A minibinder against bacterial ribosomal protein bL21

The surface that the binder covered on bL21, a protein of the bacterial large ribosomal subunit, was made of strands and their adjoining loops, with hydrophobic side chains lying beside polar and charged ones. All structures and outcomes described here came from computation, and none was measured.

Target sequence: MYAVFQSGGKQHRVAPGHTVRLEKLEVATGSTVEFDQVLLIADGEKVHVGAPLVAGGKVVAEVVSHGRGEKVTIVKFRRRKHHDKKLGHRQWFTEVKITAINA

Starting binder, 91 residues: GKERIIFIIEKMIEILEKIKKSDLKEYKKLIKKLKKLPKKTLKEEELLPEDFKKDFNALFYYIDALEEHPKLYKEIADSIIKFLKKLAKKA

In silico complex, binder last:
Amino acid sequence: MYAVFQSGGKQHRVAPGHTVRLEKLEVATGSTVEFDQVLLIADGEKVHVGAPLVAGGKVVAEVVSHGRGEKVTIVKFRRRKHHDKKLGHRQWFTEVKITAINA
Amino acid sequence: GKERIIFIIEKMIEILEKIKKSDLKEYKKLIKKLKKLPKKTLKEEELLPEDFKKDFNALFYYIDALEEHPKLYKEIADSIIKFLKKLAKKA
């Protein structure tokens, strides 16, 4: 069983019990969140293809944590100085654990 | 442009219609052809309007589902055709 849902402009393929990092959600750690932007649900016996959204489709998750992504630094291999500030910005993320997928 | 998008969509529908009428041997061959079209569409996605990018990204997941569920391939192909027809009206 899996679903594909959209959050924060990105699409995520998930199964119950999986943990995924999403763009920041304004939801407290330990809270339950529902995602209704579901594109696909496969439940073993049936596959629900969205047009583009699966009607009544929901992905339920629990917020595990919030954090900032690591700064991305591109280091050129023969340089006199480091270029760590050019591509470095940190994005806030929300990590969730998938608890249910409902059609 | 939009004419190129519609052409690609129509080609995908054509392949999916053949898949609906195929046996499992033909289905496997036709799905390989179908998978190549999303790859070409990804290269052209940089020229697509933003609202089409999300639709084509969704399409890739639908094609993966078609391949992963051979017991349901006719039903999934029909559903993808319905999605593609709606996408063609949007263009």

The binder met this surface with its fourth and fifth helices and the loop between them. At each step a script made one or more swaps in the template, the best design up to that point, and the variant was compared with that template.

Step 1. Introduced together, Lys54Arg, Glu68Lys and Ser79Thr lowered the predicted affinity. Arg54 kept a backbone hydrogen bond to target Gln11 and added contact with target Gln6, while Thr79 lay against target Val49 as serine had. Glu68 had formed a salt bridge with target Arg13 and a hydrogen bond to target Tyr2; lysine lost both and set a positive charge beside the arginine. That repulsion may have contributed, although binder Asp64 took up a bridge to Arg13.

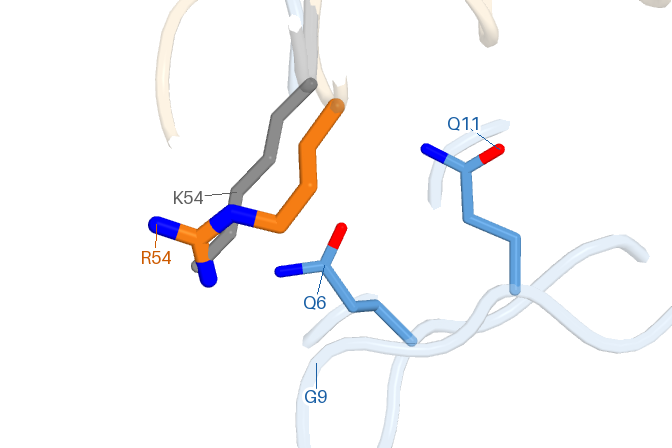
Lys54Arg near target Gln6, Gly9 and Gln11, with the old side chain gray, the new one orange and target residues blue. Only one of the repeated predictions is pictured each time, with dashes for its possible hydrogen bonds; a bond that most other predictions lack is treated as absent in the text.

Step 2. Leu72Val left the design a stronger binder in the prediction. In the connecting loop, leucine had rested on target Lys46, whereas valine only grazed target Glu45 and Val47. Binder His69 gained hydrogen bonds to target Glu45 and the Gly44 backbone, and binder Tyr61 gained one to the target's Gln11 backbone. The shorter side chain may have let its neighbors settle closer. This variant became the template.

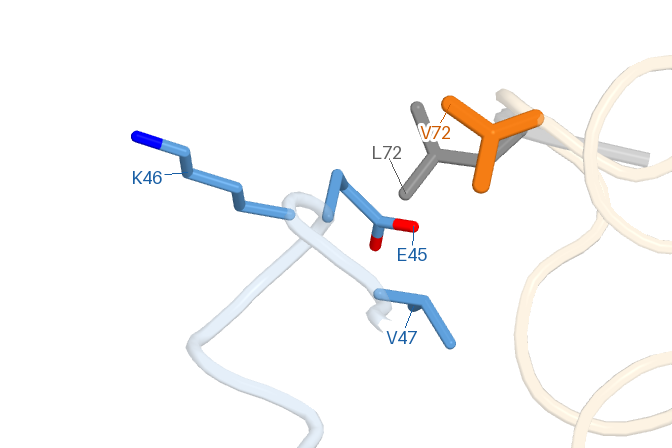
Leu72Val beside target Glu45, Lys46 and Val47.

Step 3. Asn57Met, Ala65Val and Glu68Gln appeared to compromise modelled binding. In helix 4, Met57 skimmed target Gln11 as asparagine had, and Val65 extended alanine's contact with target Leu40 to Val47. Neutral Gln68, however, lost the bridge to target Arg13, and binder Tyr61 and Tyr62 gave up hydrogen bonds to the target's Gln11 and Gly50 backbone. The added packing seemingly did not repay these losses.

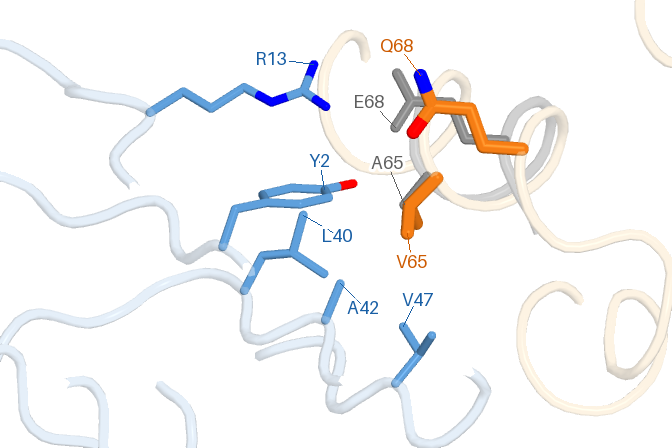
Ala65Val and Glu68Gln with target Tyr2, Arg13, Leu40, Ala42 and Val47.

Step 4. For Tyr61Phe, Glu68Arg and Ser79Val, the computed binding verdict was strongly unfavorable. Phe61 still covered target Val4 and Gln11 and reached Arg13, but tyrosine's hydrogen bond to the Gln11 backbone was gone. Arg68 leaned on target Tyr2 while bringing like charge close to Arg13, and Val79 stayed on target Val49. The missing hydroxyl and the repulsion were both plausible costs.

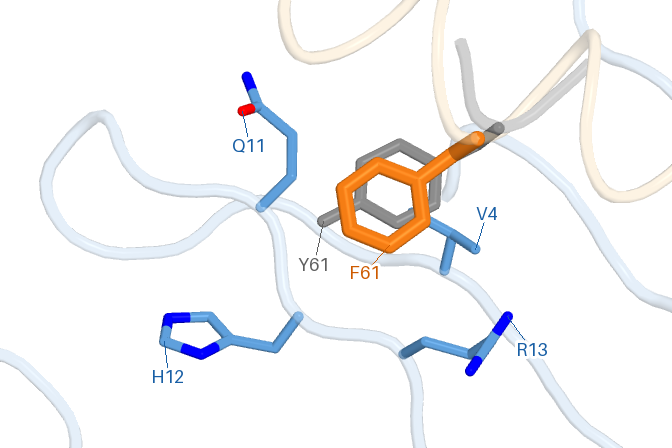
Tyr61Phe against target Val4, Gln11, His12 and Arg13.

Step 5. The variant with Lys54Arg, Tyr62Leu and Ile76Asp was predicted to bind far less strongly than the template. It could not be placed reliably on the target, so only the old contacts offered clues. Tyr62 had hydrogen-bonded to the backbone of target Leu39, Gly50 and Pro52, which a leucine side chain cannot do. Ile76, in helix 5, had covered target Val47, a hydrophobic partner poorly suited to aspartate.

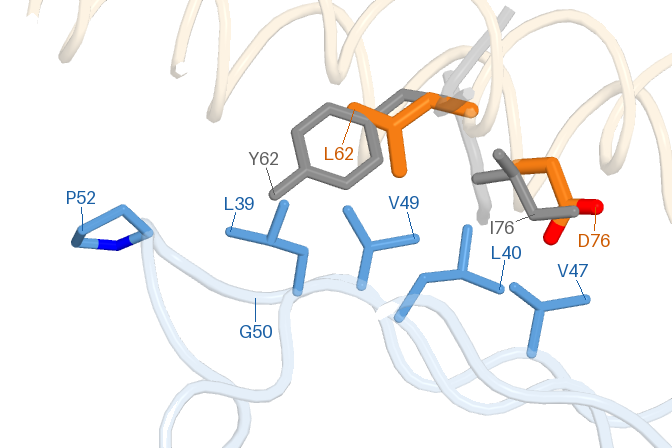
Tyr62Leu and Ile76Asp with target Leu39, Leu40, Val47, Val49, Gly50 and Pro52.

Step 6. Built from the template with Tyr62Trp, Glu68Leu and Lys71Glu, this variant was computed to be much the weaker binder. Its position on the target was again uncertain. Tryptophan is aromatic but bulkier than tyrosine and lacks its hydroxyl, so it may have fitted badly among target Leu39, Val49 and Gly50. Leu68 could not bridge to target Arg13, and Glu71 put an acid where lysine had touched target Glu45.

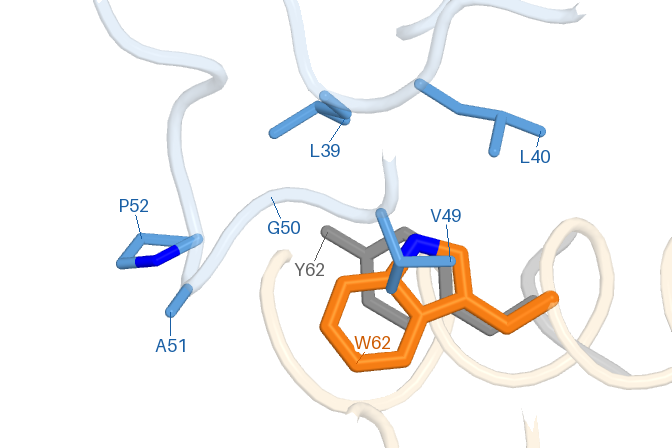
Tyr62Trp, laid onto the earlier design's pose, with target Leu39, Leu40, Val49, Gly50, Ala51 and Pro52.

Step 7. Glu68Tyr, Ile76Leu and Lys86Pro gave a reduced predicted affinity. Leu76 preserved the contact with target Val47, but Tyr68 gave up the bridge to target Arg13 for only a glancing touch on Tyr2. Pro86 lost lysine's hydrogen bond to the target's Ala51 backbone. Proline also disrupts helical hydrogen bonding and may have loosened the end of helix 5.

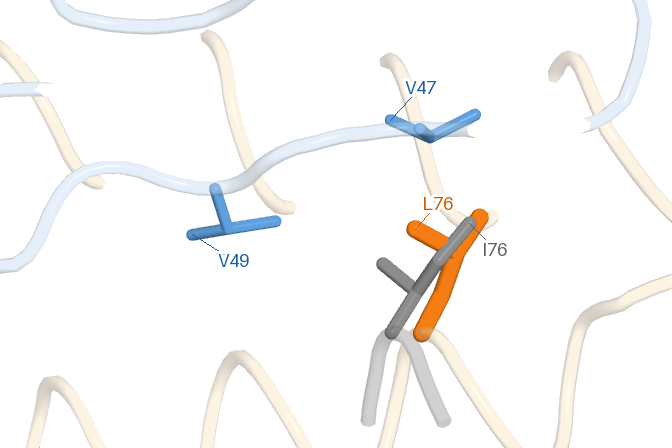
Ile76Leu beside target Val47 and Val49.

Step 8. Ala65Pro, Ile76Gln and Lys86Arg left a far weaker binder in the model. No dependable bound arrangement emerged. Ala65 had sat against target Leu40, and proline there could have distorted helix 4. Gln76 meanwhile offered a polar amide where isoleucine had met target Val47, and whether Arg86 still reached target Ala51 could not be judged.

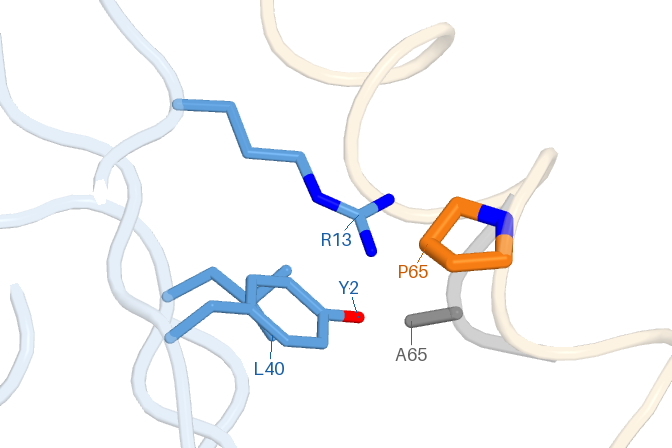
Ala65Pro, laid onto the earlier design's pose, with target Tyr2, Arg13 and Leu40.

Step 9. In the calculation, Lys54Arg, Ala65Leu and Glu68Tyr appeared to harm binding severely. Arg54 touched target Gln6 but lost the backbone hydrogen bond to Gln11, and Tyr68 found no lasting partner in place of target Arg13. Leu65 reached target Val47 as well as Leu40, as valine had in step 3. Both enlargements came in losing variants, hinting at limited room, though neither was tested alone.

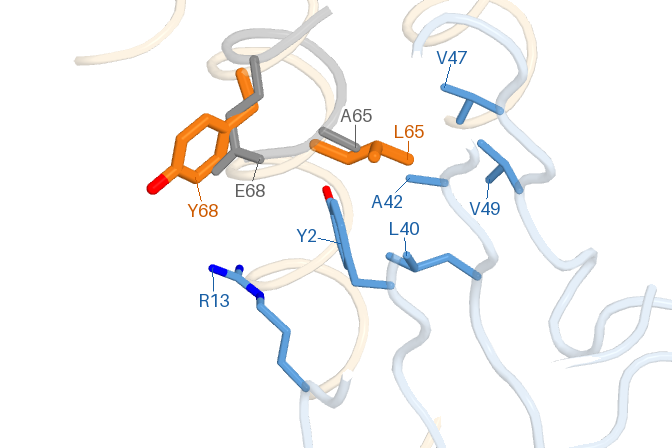
Ala65Leu and Glu68Tyr with target Tyr2, Arg13, Leu40, Ala42, Val47 and Val49.

Step 10. With Lys54Arg, His69Tyr and Lys86Arg, the predicted verdict on binding was unfavorable. Both arginines kept the lysines' hydrogen bonds, to target Gln11 and Ala51 respectively. Tyr69 spread across target Tyr2, Ala42, Gly44 and Val47 but lost histidine's hydrogen bonds to Gly44 and Glu45. Broader packing may have been a poor exchange for a compact polar fit against this target loop.

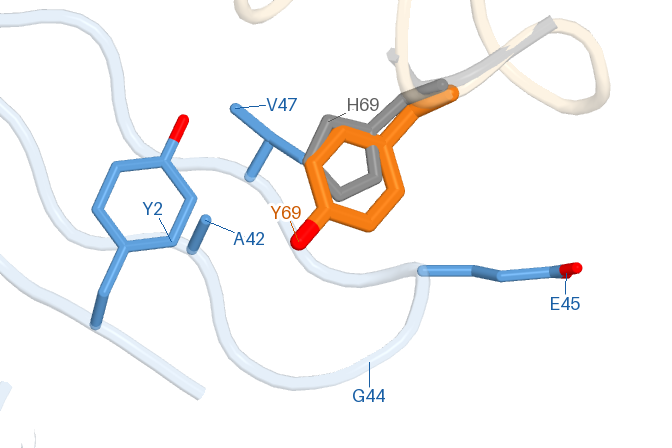
His69Tyr among target Tyr2, Ala42, Gly44, Glu45 and Val47.

Step 11. The Leu48Ile variant was expected to bind about as strongly as the template, which was retained. Neither side chain at this binder loop position made lasting contact with the target. The hydrogen bond from binder His69 to target Glu45 disappeared, suggesting that this bond alone mattered little.

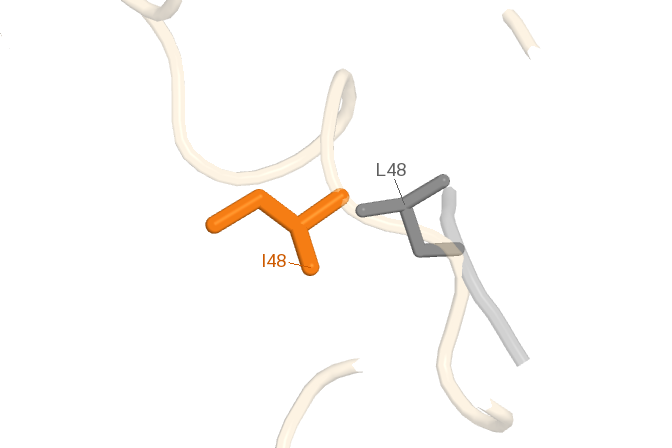
Leu48Ile, with no target residue near enough to be drawn.

Step 12. Made from the template, the Lys71Asp variant was the weaker binder by prediction. Lysine had lain against target Glu45, and aspartate stayed there with the same charge as its partner. Binder His69 also lost its hydrogen bonds to target Gly44 and Glu45. As this swap came alone, it gave good grounds to infer that repulsion had unsettled the meeting of the two loops.

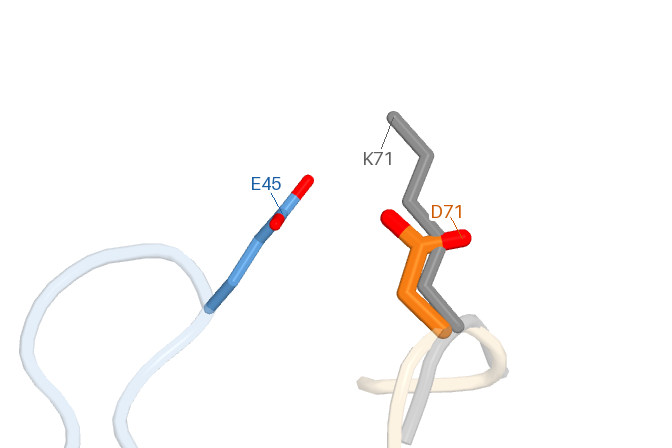
Lys71Asp next to target Glu45.

Step 13. Together, Glu68Gln, Lys71Glu and Ser79Val sharply reduced the modelled affinity. The variant had no trustworthy placement on the target. Gln68 removed the charge that had paired with target Arg13, and Val79 put a branched side chain where serine had met target Val49. Glu71 may have repeated the repulsion from target Glu45 inferred in step 12.

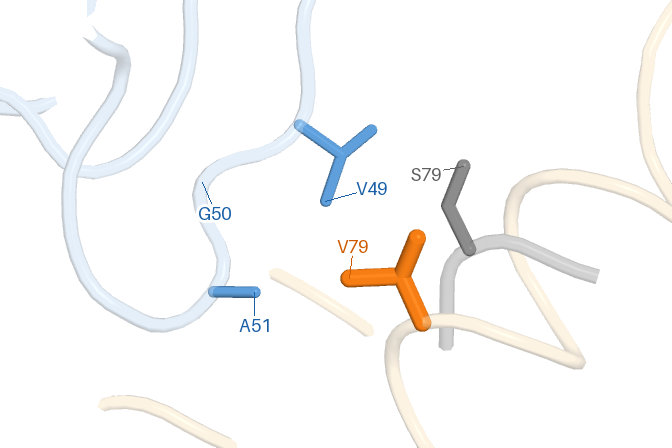
Ser79Val with target Val49, Gly50 and Ala51.

Step 14. Lys36Arg left a binder predicted to be about equally good. The swap conserved a positive charge in helix 2, where neither residue engaged the target, and it was not carried forward.

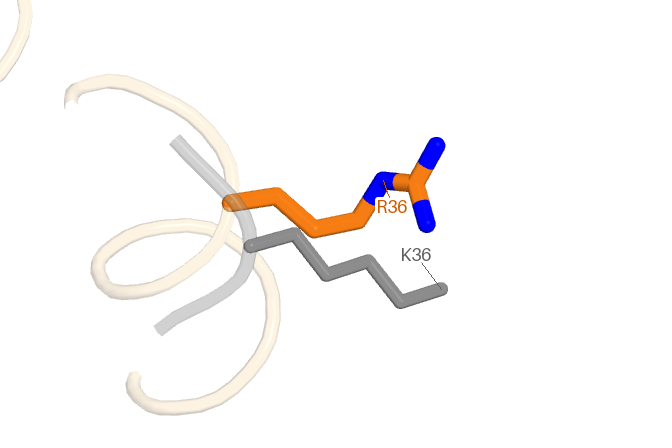
Lys36Arg, with no target residue within drawing range.

Step 15. Glu68Asp, Val72Asp and Lys86Thr appeared to weaken computed binding greatly. Asp68 kept the bridge to target Arg13, and binder Lys71 gained one to target Glu45. Yet binder His69 lost its hydrogen bonds to the target loop, and Thr86 no longer reached target Ala51. Asp72 only brushed target Glu45 and Val47, but an acid between a carboxylate and a hydrophobic group was probably ill suited.

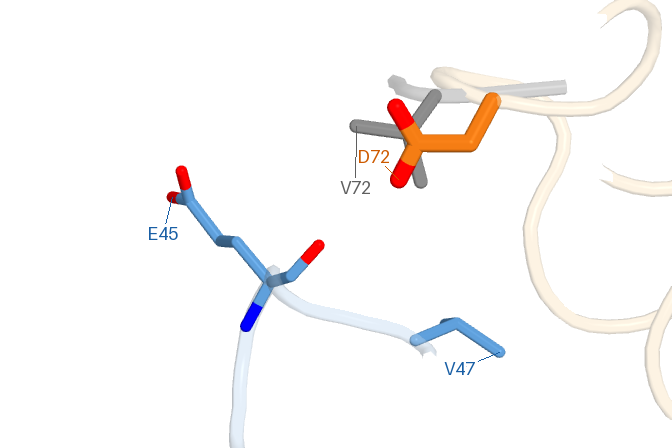
Val72Asp near target Glu45 and Val47.

Step 16. For Ala58Val, Val72Ile and Ser79Asn, the modelled binding verdict was unfavorable. Val58 in helix 4 pressed on target Gln11 and Leu39, which alanine had scarcely reached, while Ile72 met target Val47 and Asn79 stayed on Val49. Binder Tyr61 lost its hydrogen bond to Gln11, and binder Tyr62 its packing on Leu39. The extra bulk at position 58 may have displaced both tyrosines.

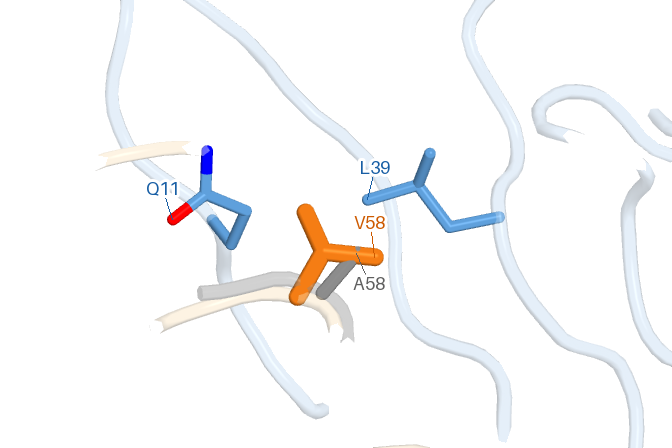
Ala58Val against target Gln11 and Leu39.

Step 17. The variant carrying Ser22Ala, Lys28Leu and Ser79Gln was predicted to bind more strongly than the template, and replaced it. Binder positions 22 and 28 lay away from the interface. Gln79 kept serine's contact with target Val49 and added hydrogen bonds to the backbone of Val47 and Val49. Its amide apparently reached a strand edge that the shorter asparagine had not, although the distant swaps may also have helped.

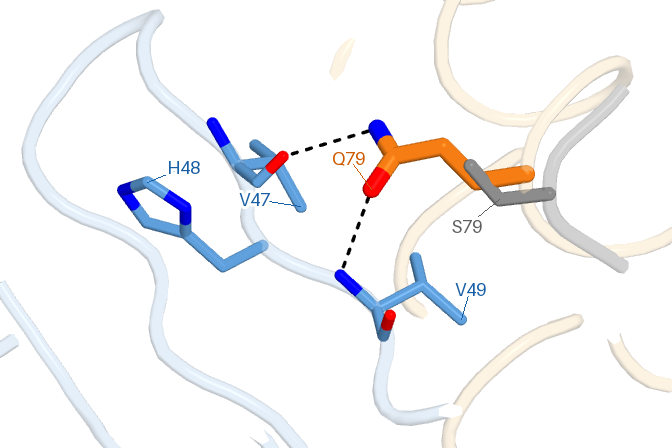
Ser79Gln alongside target Val47, His48 and Val49.

Step 18. The Phe83Glu variant, built from the new template, was computed to be far the weaker binder. The ring in helix 5 had rested on target Ala51 and Pro52, which glutamate hardly touched. Binder Tyr62 and Ala65 lost packing on target Leu39 and Leu40, and binder Gln79 lost its hydrogen bond to target Val47. This lone swap suggested that the ring both covered a nonpolar patch and steadied the wider interface.

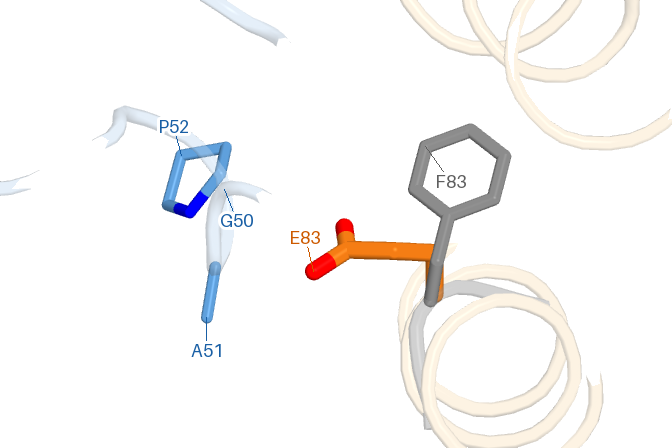
Phe83Glu, with the old binder laid onto the new pose, beside target Gly50, Ala51 and Pro52.

Step 19. Glu68Trp, Asp78Ser and Ala91Val improved the predicted affinity, and all were kept. Trp68 gave up the salt bridge but packed on target Tyr2 and Arg13, as binder Asp64 took over the bridge and binder Tyr61 also met Arg13. The broad indole plausibly suited both an aromatic ring and a flat, cationic guanidinium group. Ser78 and Val91 made no lasting target contact, though their share in the gain was not separated.

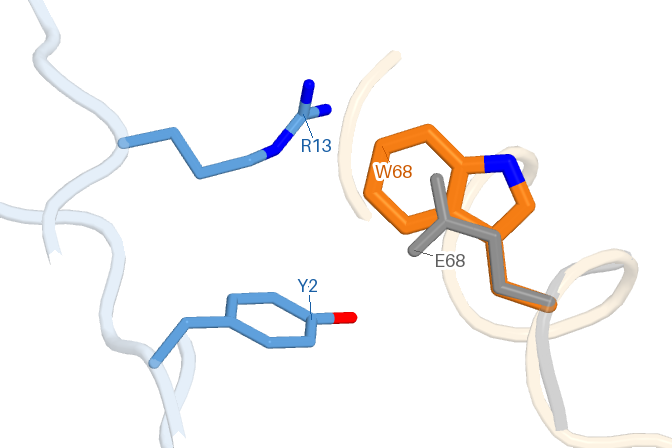
Glu68Trp against target Tyr2 and Arg13.

The design from step 19 was the best overall, with a confidently modelled interface and predicted binding far better than at the start. It carried Ser22Ala, Lys28Leu, Glu68Trp, Leu72Val, Asp78Ser, Ser79Gln and Ala91Val.

Final binder: GKERIIFIIEKMIEILEKIKKADLKEYLKLIKKLKKLPKKTLKEEELLPEDFKKDFNALFYYIDALEWHPKVYKEIASQIIKFLKKLAKKV

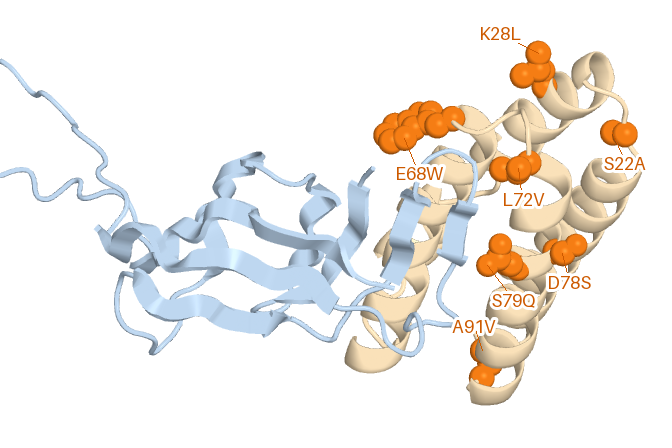
The final complex, with the target pale blue, the binder pale orange and side chains that differ from the start as orange spheres.

On this target, the predictions favored a binder that combined hydrophobic packing with hydrogen bonds to exposed backbone. In helix 4, that meant tyrosine at 61 over target Val4, Gln11 and Arg13, tyrosine at 62 against target Leu39, Leu40 and Val49, and small alanines nearby at 58 and 65. Tryptophan at 68 and aspartate at 64 together suited the target's Tyr2 and Arg13. In the binder's loop, the preference was for histidine at 69, lysine at 71 facing target Glu45, and compact valine at 72. Helix 5 did best with hydrophobic isoleucine at 76 on target Val47, glutamine at 79 along the strand edge, phenylalanine at 83 over target Ala51 and Pro52, and lysine at 86 reaching the Ala51 backbone.

The clearest things to avoid, each shown by a single swap, were an acid at binder position 71 and an acid in place of the ring at 83. More tentatively, because those swaps came in groups, the predictions disfavored positive charge beside target Arg13, replacement of either tyrosine, polar residues at 76, added bulk at 58 or 65, and proline in the contacting helices.